# Nanobody mutations against a Eubacteriales RNA polymerase alpha C-terminal domain-containing protein

The target is a Eubacteriales protein annotated as containing a DNA-directed RNA polymerase subunit alpha C-terminal domain. The sequence used may be one domain of it.

Target sequence: MTGKEQINTLLCRKAFQKDMLERIGIDLDEEKHNVLVEVIESAFHRTDERNAEIIQKRYINFYTLERLADEYGVTKERIRQVVRDFGGVMEDEYFSVRCRRNPTETNPLLNTSVLKAGFSFRTSTALKSNDIDTIGILKQYSEKELLNCTGIGIACVQEIKMRFHKLGISLKQEL

The binder is a 113-residue nanobody (VHH).

Starting sequence: QVQLQESGGGLVQPGGSLRLSCAASGTTDPVLLMGWYRQAPGKERELVASITSRGTAKYAESVEGRFTISRDNVKNTLYLQMNSLKPEDTAMYYCRDIFTQSWGQGTQVTVSS

Co-folded model of the target and the binder:
Amino acid sequence: MTGKEQINTLLCRKAFQKDMLERIGIDLDEEKHNVLVEVIESAFHRTDERNAEIIQKRYINFYTLERLADEYGVTKERIRQVVRDFGGVMEDEYFSVRCRRNPTETNPLLNTSVLKAGFSFRTSTALKSNDIDTIGILKQYSEKELLNCTGIGIACVQEIKMRFHKLGISLKQEL
Amino acid sequence: QVQLQESGGGLVQPGGSLRLSCAASGTTDPVLLMGWYRQAPGKERELVASITSRGTAKYAESVEGRFTISRDNVKNTLYLQMNSLKPEDTAMYYCRDIFTQSWGQGTQVTVSS
Repeated sequence: MTGKEQINTLLCRKAFQKDMLERIGIDLDEEKHNVLVEVIESAFHRTDERNAEIIQKRYINFYTLERLADEYGVTKERIRQVVRDFGGVMEDEYFSVRCRRNPTETNPLLNTSVLKAGFSFRTSTALKSNDIDTIGILKQYSEKELLNCTGIGIACVQEIKMRFHKLGISLKQEL
Repeated sequence: QVQLQESGGGLVQPGGSLRLSCAASGTTDPVLLMGWYRQAPGKERELVASITSRGTAKYAESVEGRFTISRDNVKNTLYLQMNSLKPEDTAMYYCRDIFTQSWGQGTQVTVSS
């Protein structure tokens, strides 16, 4: 069974759909398969090896929560926490992957006001003063172009880069 | 079923470099999350570095800045560039397809004067 076949197995498992996809609000019939593959691959990559093994045993090998608790010497509540934590990683990765893959202004993240995007007051104010009102508009700027904007210095650009990294998006590349 | 074959190990002096390769075969599907592990005598196997099919890498703290993981998705080949090698890097190095839990047979790296 290949890695891609294992991910396909996860997506078909009712327990995985309930625990992960329904929690995030992913419509399996509407979402692109390669988006889901990327999300799952990234979530496993960000999860420590022991917890990743627990997730595989739970959903690929059909282990019960009780069997996992016994095997790893922990409570069933601890196993449930591992499952919930993986769901949180999945949610973060889904958001990030969707943002990276959606080049249109219909992406809800791209329509978010820079005032509500988690920037400092100084950075959000400087962006608004330059008529950069949304994440989508901001994403169209390169680092060099931002540094040429009034009131936007190196500290602001670094803040923007760090926030974009957490959001899974990037500024326009320099030529 | 994925088959993994490592190569590029050997004997090297401290401060030297080696490049490991791992060829993946036996599948037409893209190989996904892959990693390099190592096992020193008397120790458990540990993750050295891992990389997604899109090229996102992570490293063990002990090798960060010295080792670089990379991959060629056309050839289905995984690489580990090891620079500034130390005697404590001496180990059998294994390639792993992380999702399938498939292992290669390993290649020995020995760092010694």

The site is mostly helical, taking in the target's N-terminus and the stretch from Glu38 to Gln56. Numbering is sequential along each chain and follows no antibody scheme.

All structures are predictions, and each mutation's effect is inferred from computation rather than measured. Every candidate is made by mutating the incumbent, the best design so far, and is ranked against it.

## L32R and L33N

In CDR1, Leu32 lies against the target's Gly3, Ile7 and Glu41. Leu33 touches target Phe44 and His45 and has a backbone hydrogen bond to Glu41. Changing both is predicted to be very damaging, and the binder can no longer be placed reliably. Polar side chains probably cover this partly hydrophobic surface poorly.

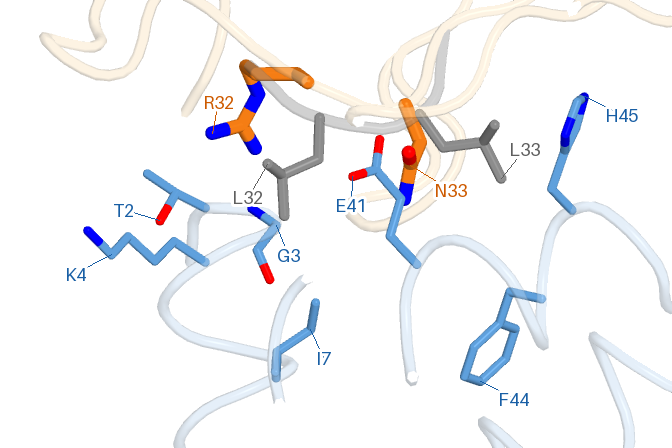
L32R and L33N overlaid on the incumbent's pose near target Ile7, Glu41 and Phe44, with old side chains gray, new ones orange and target residues blue. Only one of the repeated predictions is pictured each time, with dashes for its possible hydrogen bonds; the description keeps to bonds found in a majority of the models.

## L32N and T52R

This candidate replaces Leu32, beside target Ile7, and CDR2's Thr52, which rests against target Glu41 and His45. It ranks far worse, with no dependable binding position. Asparagine gives up hydrophobic contact and arginine may be too long for the threonine's space, so either could be responsible.

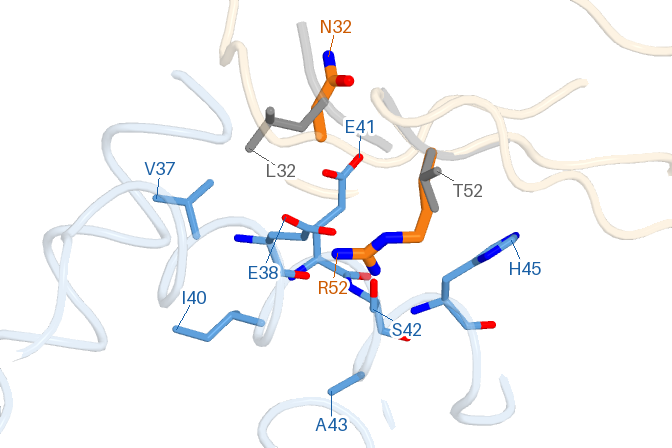
L32N and T52R overlaid on the incumbent's pose near target Glu38, Glu41 and His45.

## R54T and R96H

Both binder arginines form salt bridges with the target, Arg54 in CDR2 with Glu38 and Arg96 in CDR3 with Glu49. The prediction is that replacing them is highly damaging. Thr54 still touches Glu38, but His96 has no consistent contact, the binder shifts, and its Gln101 loses a hydrogen bond to target Gln56. Losing one or both charge pairs may loosen the fit.

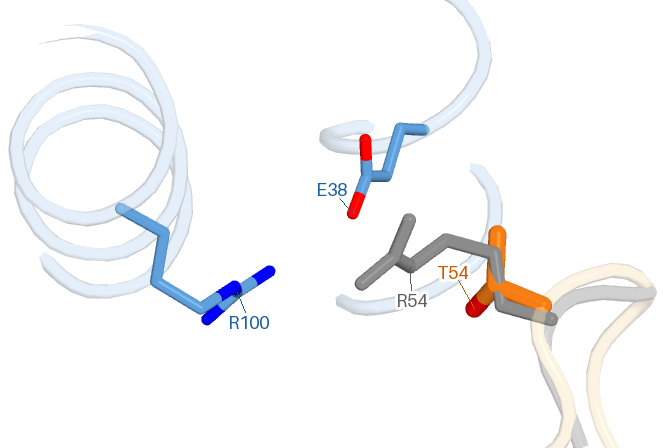
R54T with target Glu38 and Arg100.

## T27Y, T56E and F99R

Binder Thr27 and Thr56 only graze target Thr2 and His45, respectively. Phe99 in CDR3 contacts target Gly3, Ile7, Glu41 and Phe44, and hydrogen bonds through its backbone to Gln6 and Gln56. The candidate ranks much worse and its placement is uncertain. A charge in the phenylalanine's hydrophobic seat is a plausible cause, though it is not tested alone.

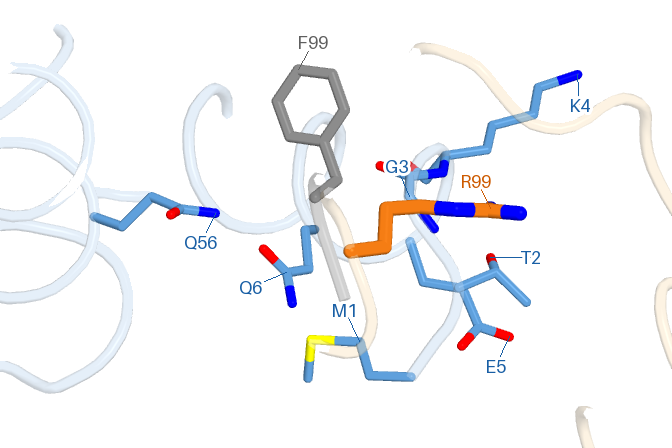
F99R overlaid on the incumbent's pose near target Gly3, Gln6 and Gln56.

## D29E, L32P and R54K

Binder Asp29 brushes target Thr2 and Lys4, Leu32 covers Gly3, Ile7 and Glu41, and Arg54 pairs with Glu38. Together these mutations are predicted to be damaging.

Glu29 brushes only Lys4, while Pro32 keeps the leucine's partners. Lys54 touches Glu38 without a salt bridge and sits near the like charge of target Arg101. Target Glu41 loses its backbone bond with Leu33 and its contacts with Thr52 and Phe99, perhaps because proline reshapes CDR1.

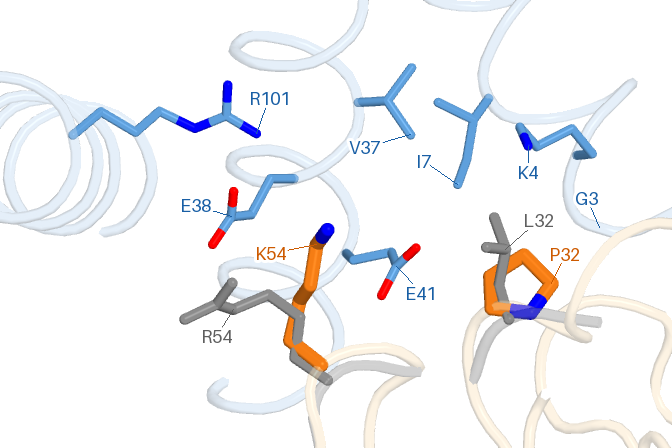
L32P and R54K with target Ile7, Glu38, Glu41 and Arg101.

## T52N, S53Q and K58Q

In CDR2, Thr52 touches target Glu41 and His45, and Ser53 hydrogen bonds to Glu41 through both backbone and side chain. Lys58 lies along His45 and bonds to its backbone. This candidate ranks far below the incumbent and has no well-defined docking position. All the replacements are polar, which suggests that length, shape or charge matters here too.

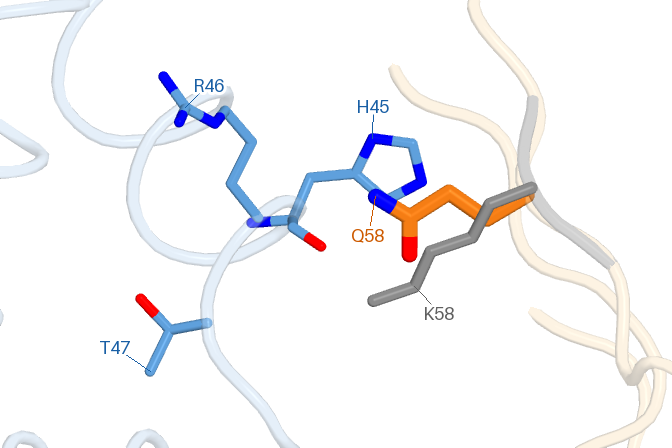
K58Q overlaid on the incumbent's pose near target His45, Arg46 and Thr47.

## R96F

Binder Arg96 forms the salt bridge with target Glu49. Phenylalanine here is predicted to be severely damaging, leaving no reliable model of the complex. The ring offers the carboxylate neither a positive charge nor a hydrogen bond donor, so this single mutation points to the bridge as an anchor.

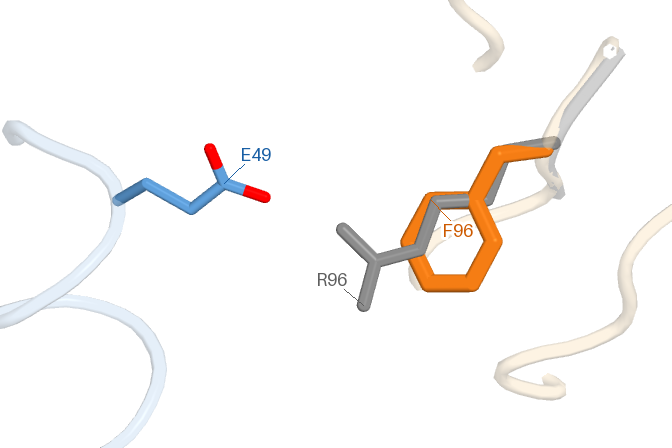
R96F overlaid on the incumbent's pose beside target Glu49.

## L33K

Binder Leu33 sits against target Phe44 and His45, with its backbone bonded to Glu41. With lysine, the design ranks far worse and cannot be positioned with confidence. Although the target has acidic residues nearby, this side chain faces two rings, where a branched hydrocarbon probably fits better than a charged amine.

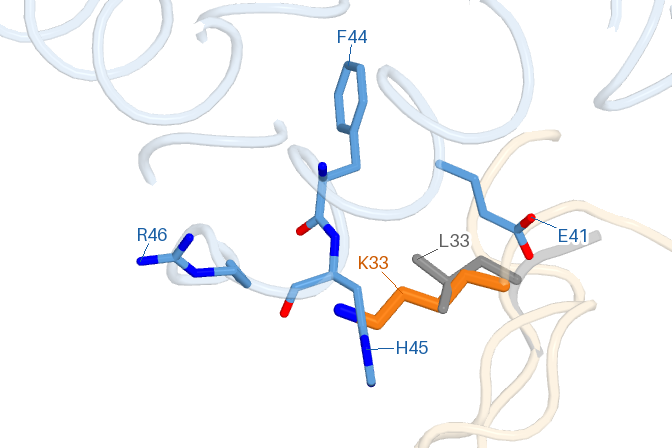
L33K overlaid on the incumbent's pose near target Glu41, Phe44 and His45.

## R54S

Binder Arg54 lies against target Glu38 and forms a salt bridge with it. Serine is predicted to be advantageous, and this candidate becomes the incumbent.

Ser54 makes only glancing contact with Glu38, and binder Gln101 loses its bond to target Gln56, so the contacts do not explain the gain. The bridge appears dispensable, which turns suspicion for the earlier R54T and R96H result toward position 96.

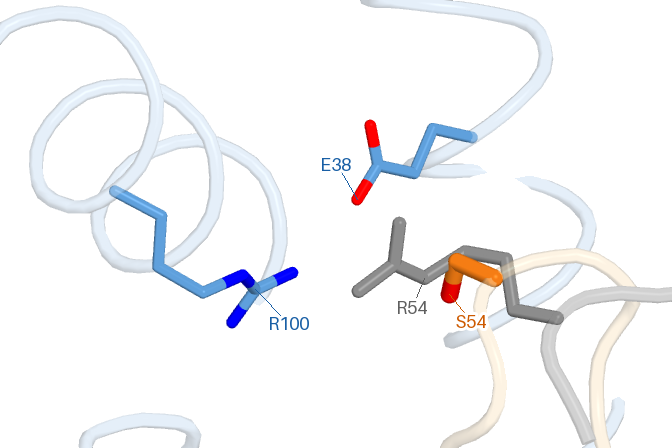
R54S with target Glu38 and Arg100.

## S50E and R96H

Ser50 in CDR2 hydrogen bonds to target His45, and Arg96 pairs with target Glu49. Mutating both ranks far worse, and no trustworthy arrangement emerges. Histidine is shorter than arginine and mostly uncharged, so it probably cannot sustain the bridge. Glu50 also brings bulk and negative charge toward an acidic surface.

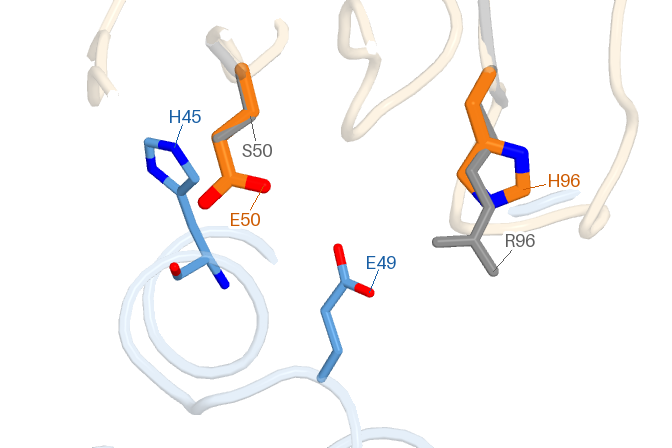
S50E and R96H overlaid on the incumbent's pose near target His45 and Glu49.

## S50T

This mutation adds a methyl group to binder Ser50, the hydrogen bond partner of target His45. It is predicted to be damaging. Thr50 keeps the bond, so the contacts give no clear explanation, though room beside the histidine may be limited.

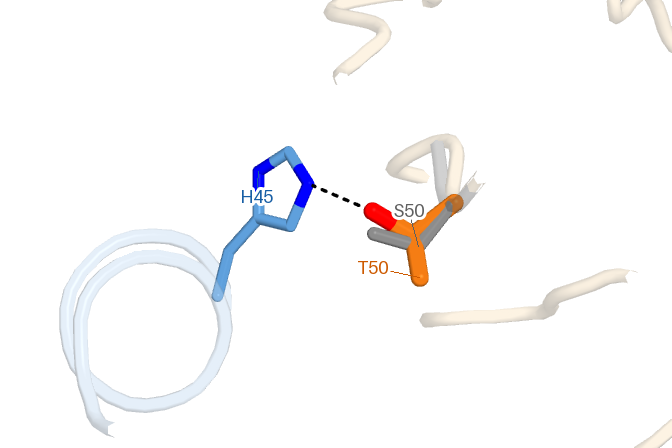
S50T with target His45.

## S53A

Binder Ser53 holds target Glu41 through both its backbone and its hydroxyl. Alanine ranks far worse, and the binder's position becomes uncertain. Since only the hydroxyl is removed, its bond to the carboxylate is probably central to the interface.

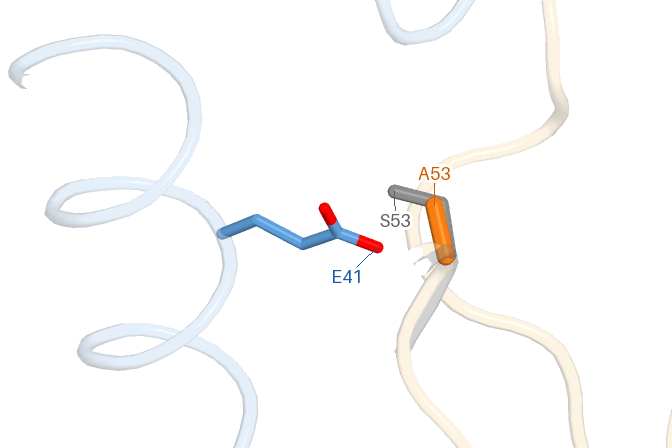
S53A overlaid on the incumbent's pose beside target Glu41.

## S53D

The same serine, bonded to target Glu41, now becomes aspartate. The predicted effect is strongly damaging, with no reliable placement. Like alanine, aspartate normally cannot donate a side-chain hydrogen bond, and it would also put a negative charge against the glutamate.

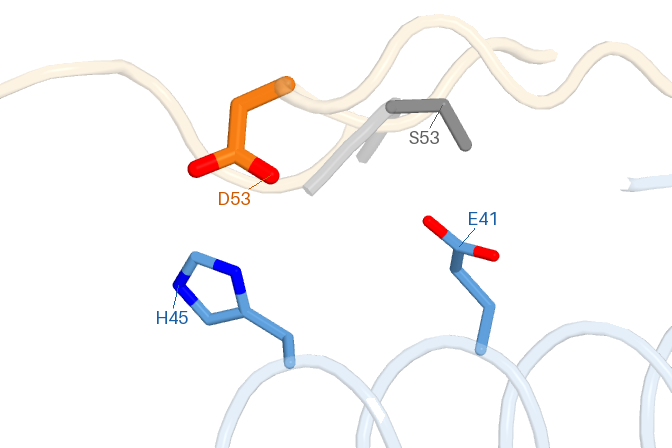
S53D overlaid on the incumbent's pose near target Glu41 and His45.

## T56Y and F99L

Binder Thr56 just reaches target His45, while Phe99 covers target Gly3, Ile7, Glu41 and Phe44. The pair ranks better and is carried forward alongside R54S.

Tyr56 lies against target Arg100 and hydrogen bonds to it. Leu99 loses contact with Glu41 but keeps the other partners and the backbone bonds to target Gln6 and Gln56. Binder Gln101 regains its bond to Gln56. The tyrosine's longer reach may supply the gain while leucine is tolerated, but the effects are not separated.

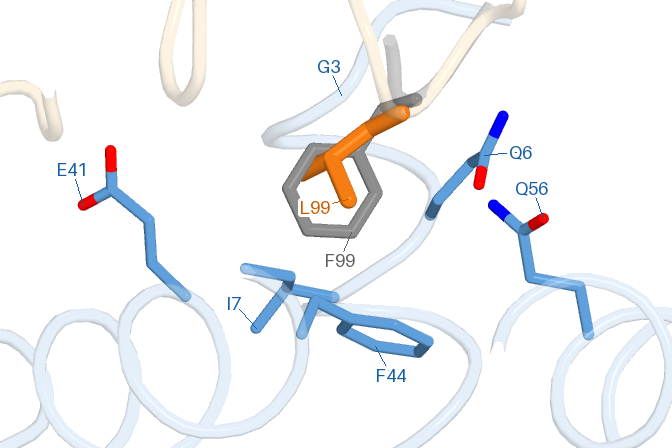
F99L with target Gly3, Ile7, Glu41 and Phe44.

## L33T and I51H

Binder Leu33 contacts target Phe44 and His45, and Ile51 in CDR2 only skims His45. These mutations are predicted to be very damaging.

Thr33 keeps the backbone bond to target Glu41 and adds a side-chain bond, but leaves both rings. His51 remains marginal, and Ser54 settles against target Glu38. Binder Leu32 and Leu99 both lose target Ile7. The extra hydrogen bond probably cannot repay the lost hydrophobic contact, although His51 may share the blame.

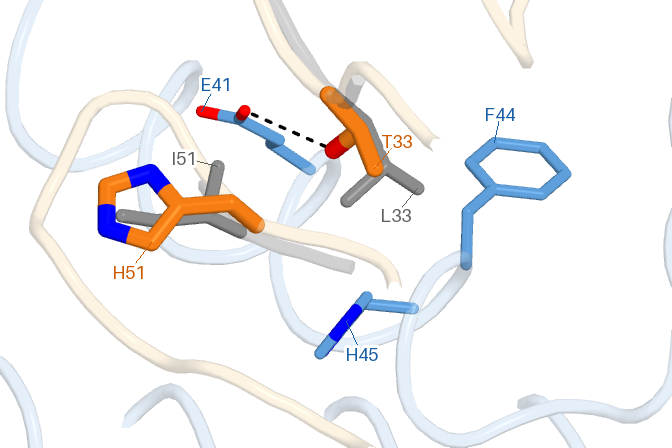
L33T and I51H with target Glu41, Phe44 and His45.

## S53I and Q101E

Binder Ser53 hydrogen bonds to target Glu41, and Gln101 in CDR3 to target Gln56. The candidate ranks much worse. The nanobody docks differently, with Ile53 against target Glu93, Ser96 and Val97, and Glu101 without a lasting contact. Losing the serine hydroxyl could be enough to explain this, as S53A suggests.

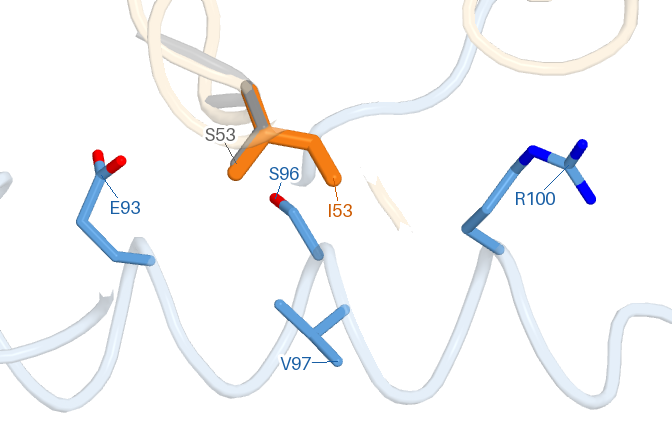
S53I with target Glu93, Ser96 and Val97, with the old binder overlaid on the new pose.

## T28D, I98W and L99F

Neither Thr28 in CDR1 nor Ile98 in CDR3 contacts the target consistently, while Leu99 touches target Gly3, Ile7 and Phe44. The combination is predicted to be advantageous and becomes the incumbent.

Trp98 spreads across target Phe44, Ala52, Glu53 and Gln56. The restored Phe99 keeps the leucine's contacts and backbone bonds and also rests against target Gln6. Asp28 finds no stable partner, and binder Asp29 and Leu32 lose contact with target Lys4. The broad indole ring plausibly helps by covering more surface, though no candidate isolates it.

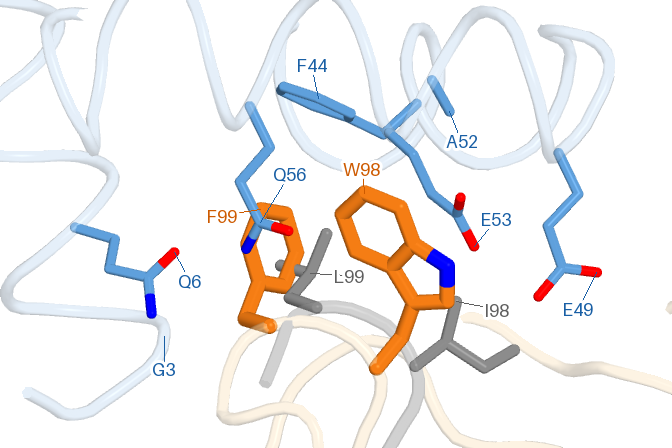
I98W and L99F with target Gln6, Phe44, Ala52, Glu53 and Gln56.

## The resulting design

The best design overall carries T28D, R54S, T56Y and I98W. It ranks far better than the start, and its interface is predicted with confidence.

Final sequence: QVQLQESGGGLVQPGGSLRLSCAASGTDDPVLLMGWYRQAPGKERELVASITSSGYAKYAESVEGRFTISRDNVKNTLYLQMNSLKPEDTAMYYCRDWFTQSWGQGTQVTVSS

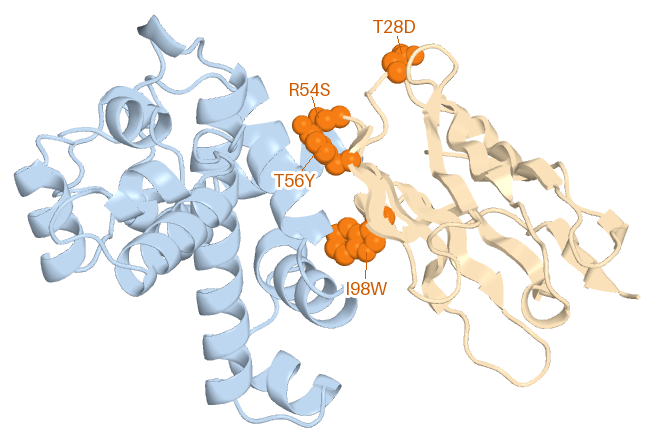
The final complex, with the target pale blue, the binder pale orange and side chains that differ from the start as orange spheres.

## What the target wants from a binder

The predictions favor precise polar partners for target Glu41, His45 and Glu49. Binder position 53 needs a small hydroxyl donor for Glu41, and serine is preferred to threonine at 50, beside His45. Arginine at 96 pairs with Glu49, supported by a hydrogen bond from framework Tyr37. Binder Thr52 and Lys58 also contact His45, but are only changed in combinations.

Hydrophobic side chains are favored over target Gly3, Ile7, Phe44 and the His45 ring: leucine at binder positions 32 and 33, and phenylalanine or leucine at 99. Tyr56 and Trp98 extend the interface toward target Arg100 and Ala52, and each arrives in an improved candidate with other mutations. Position 54 does better with serine than with a salt-bridging arginine.

The predictions argue against polar or charged replacements in the hydrophobic patch, an acid facing target Glu41, and loss of the binder's Ser53 hydroxyl or Arg96 charge.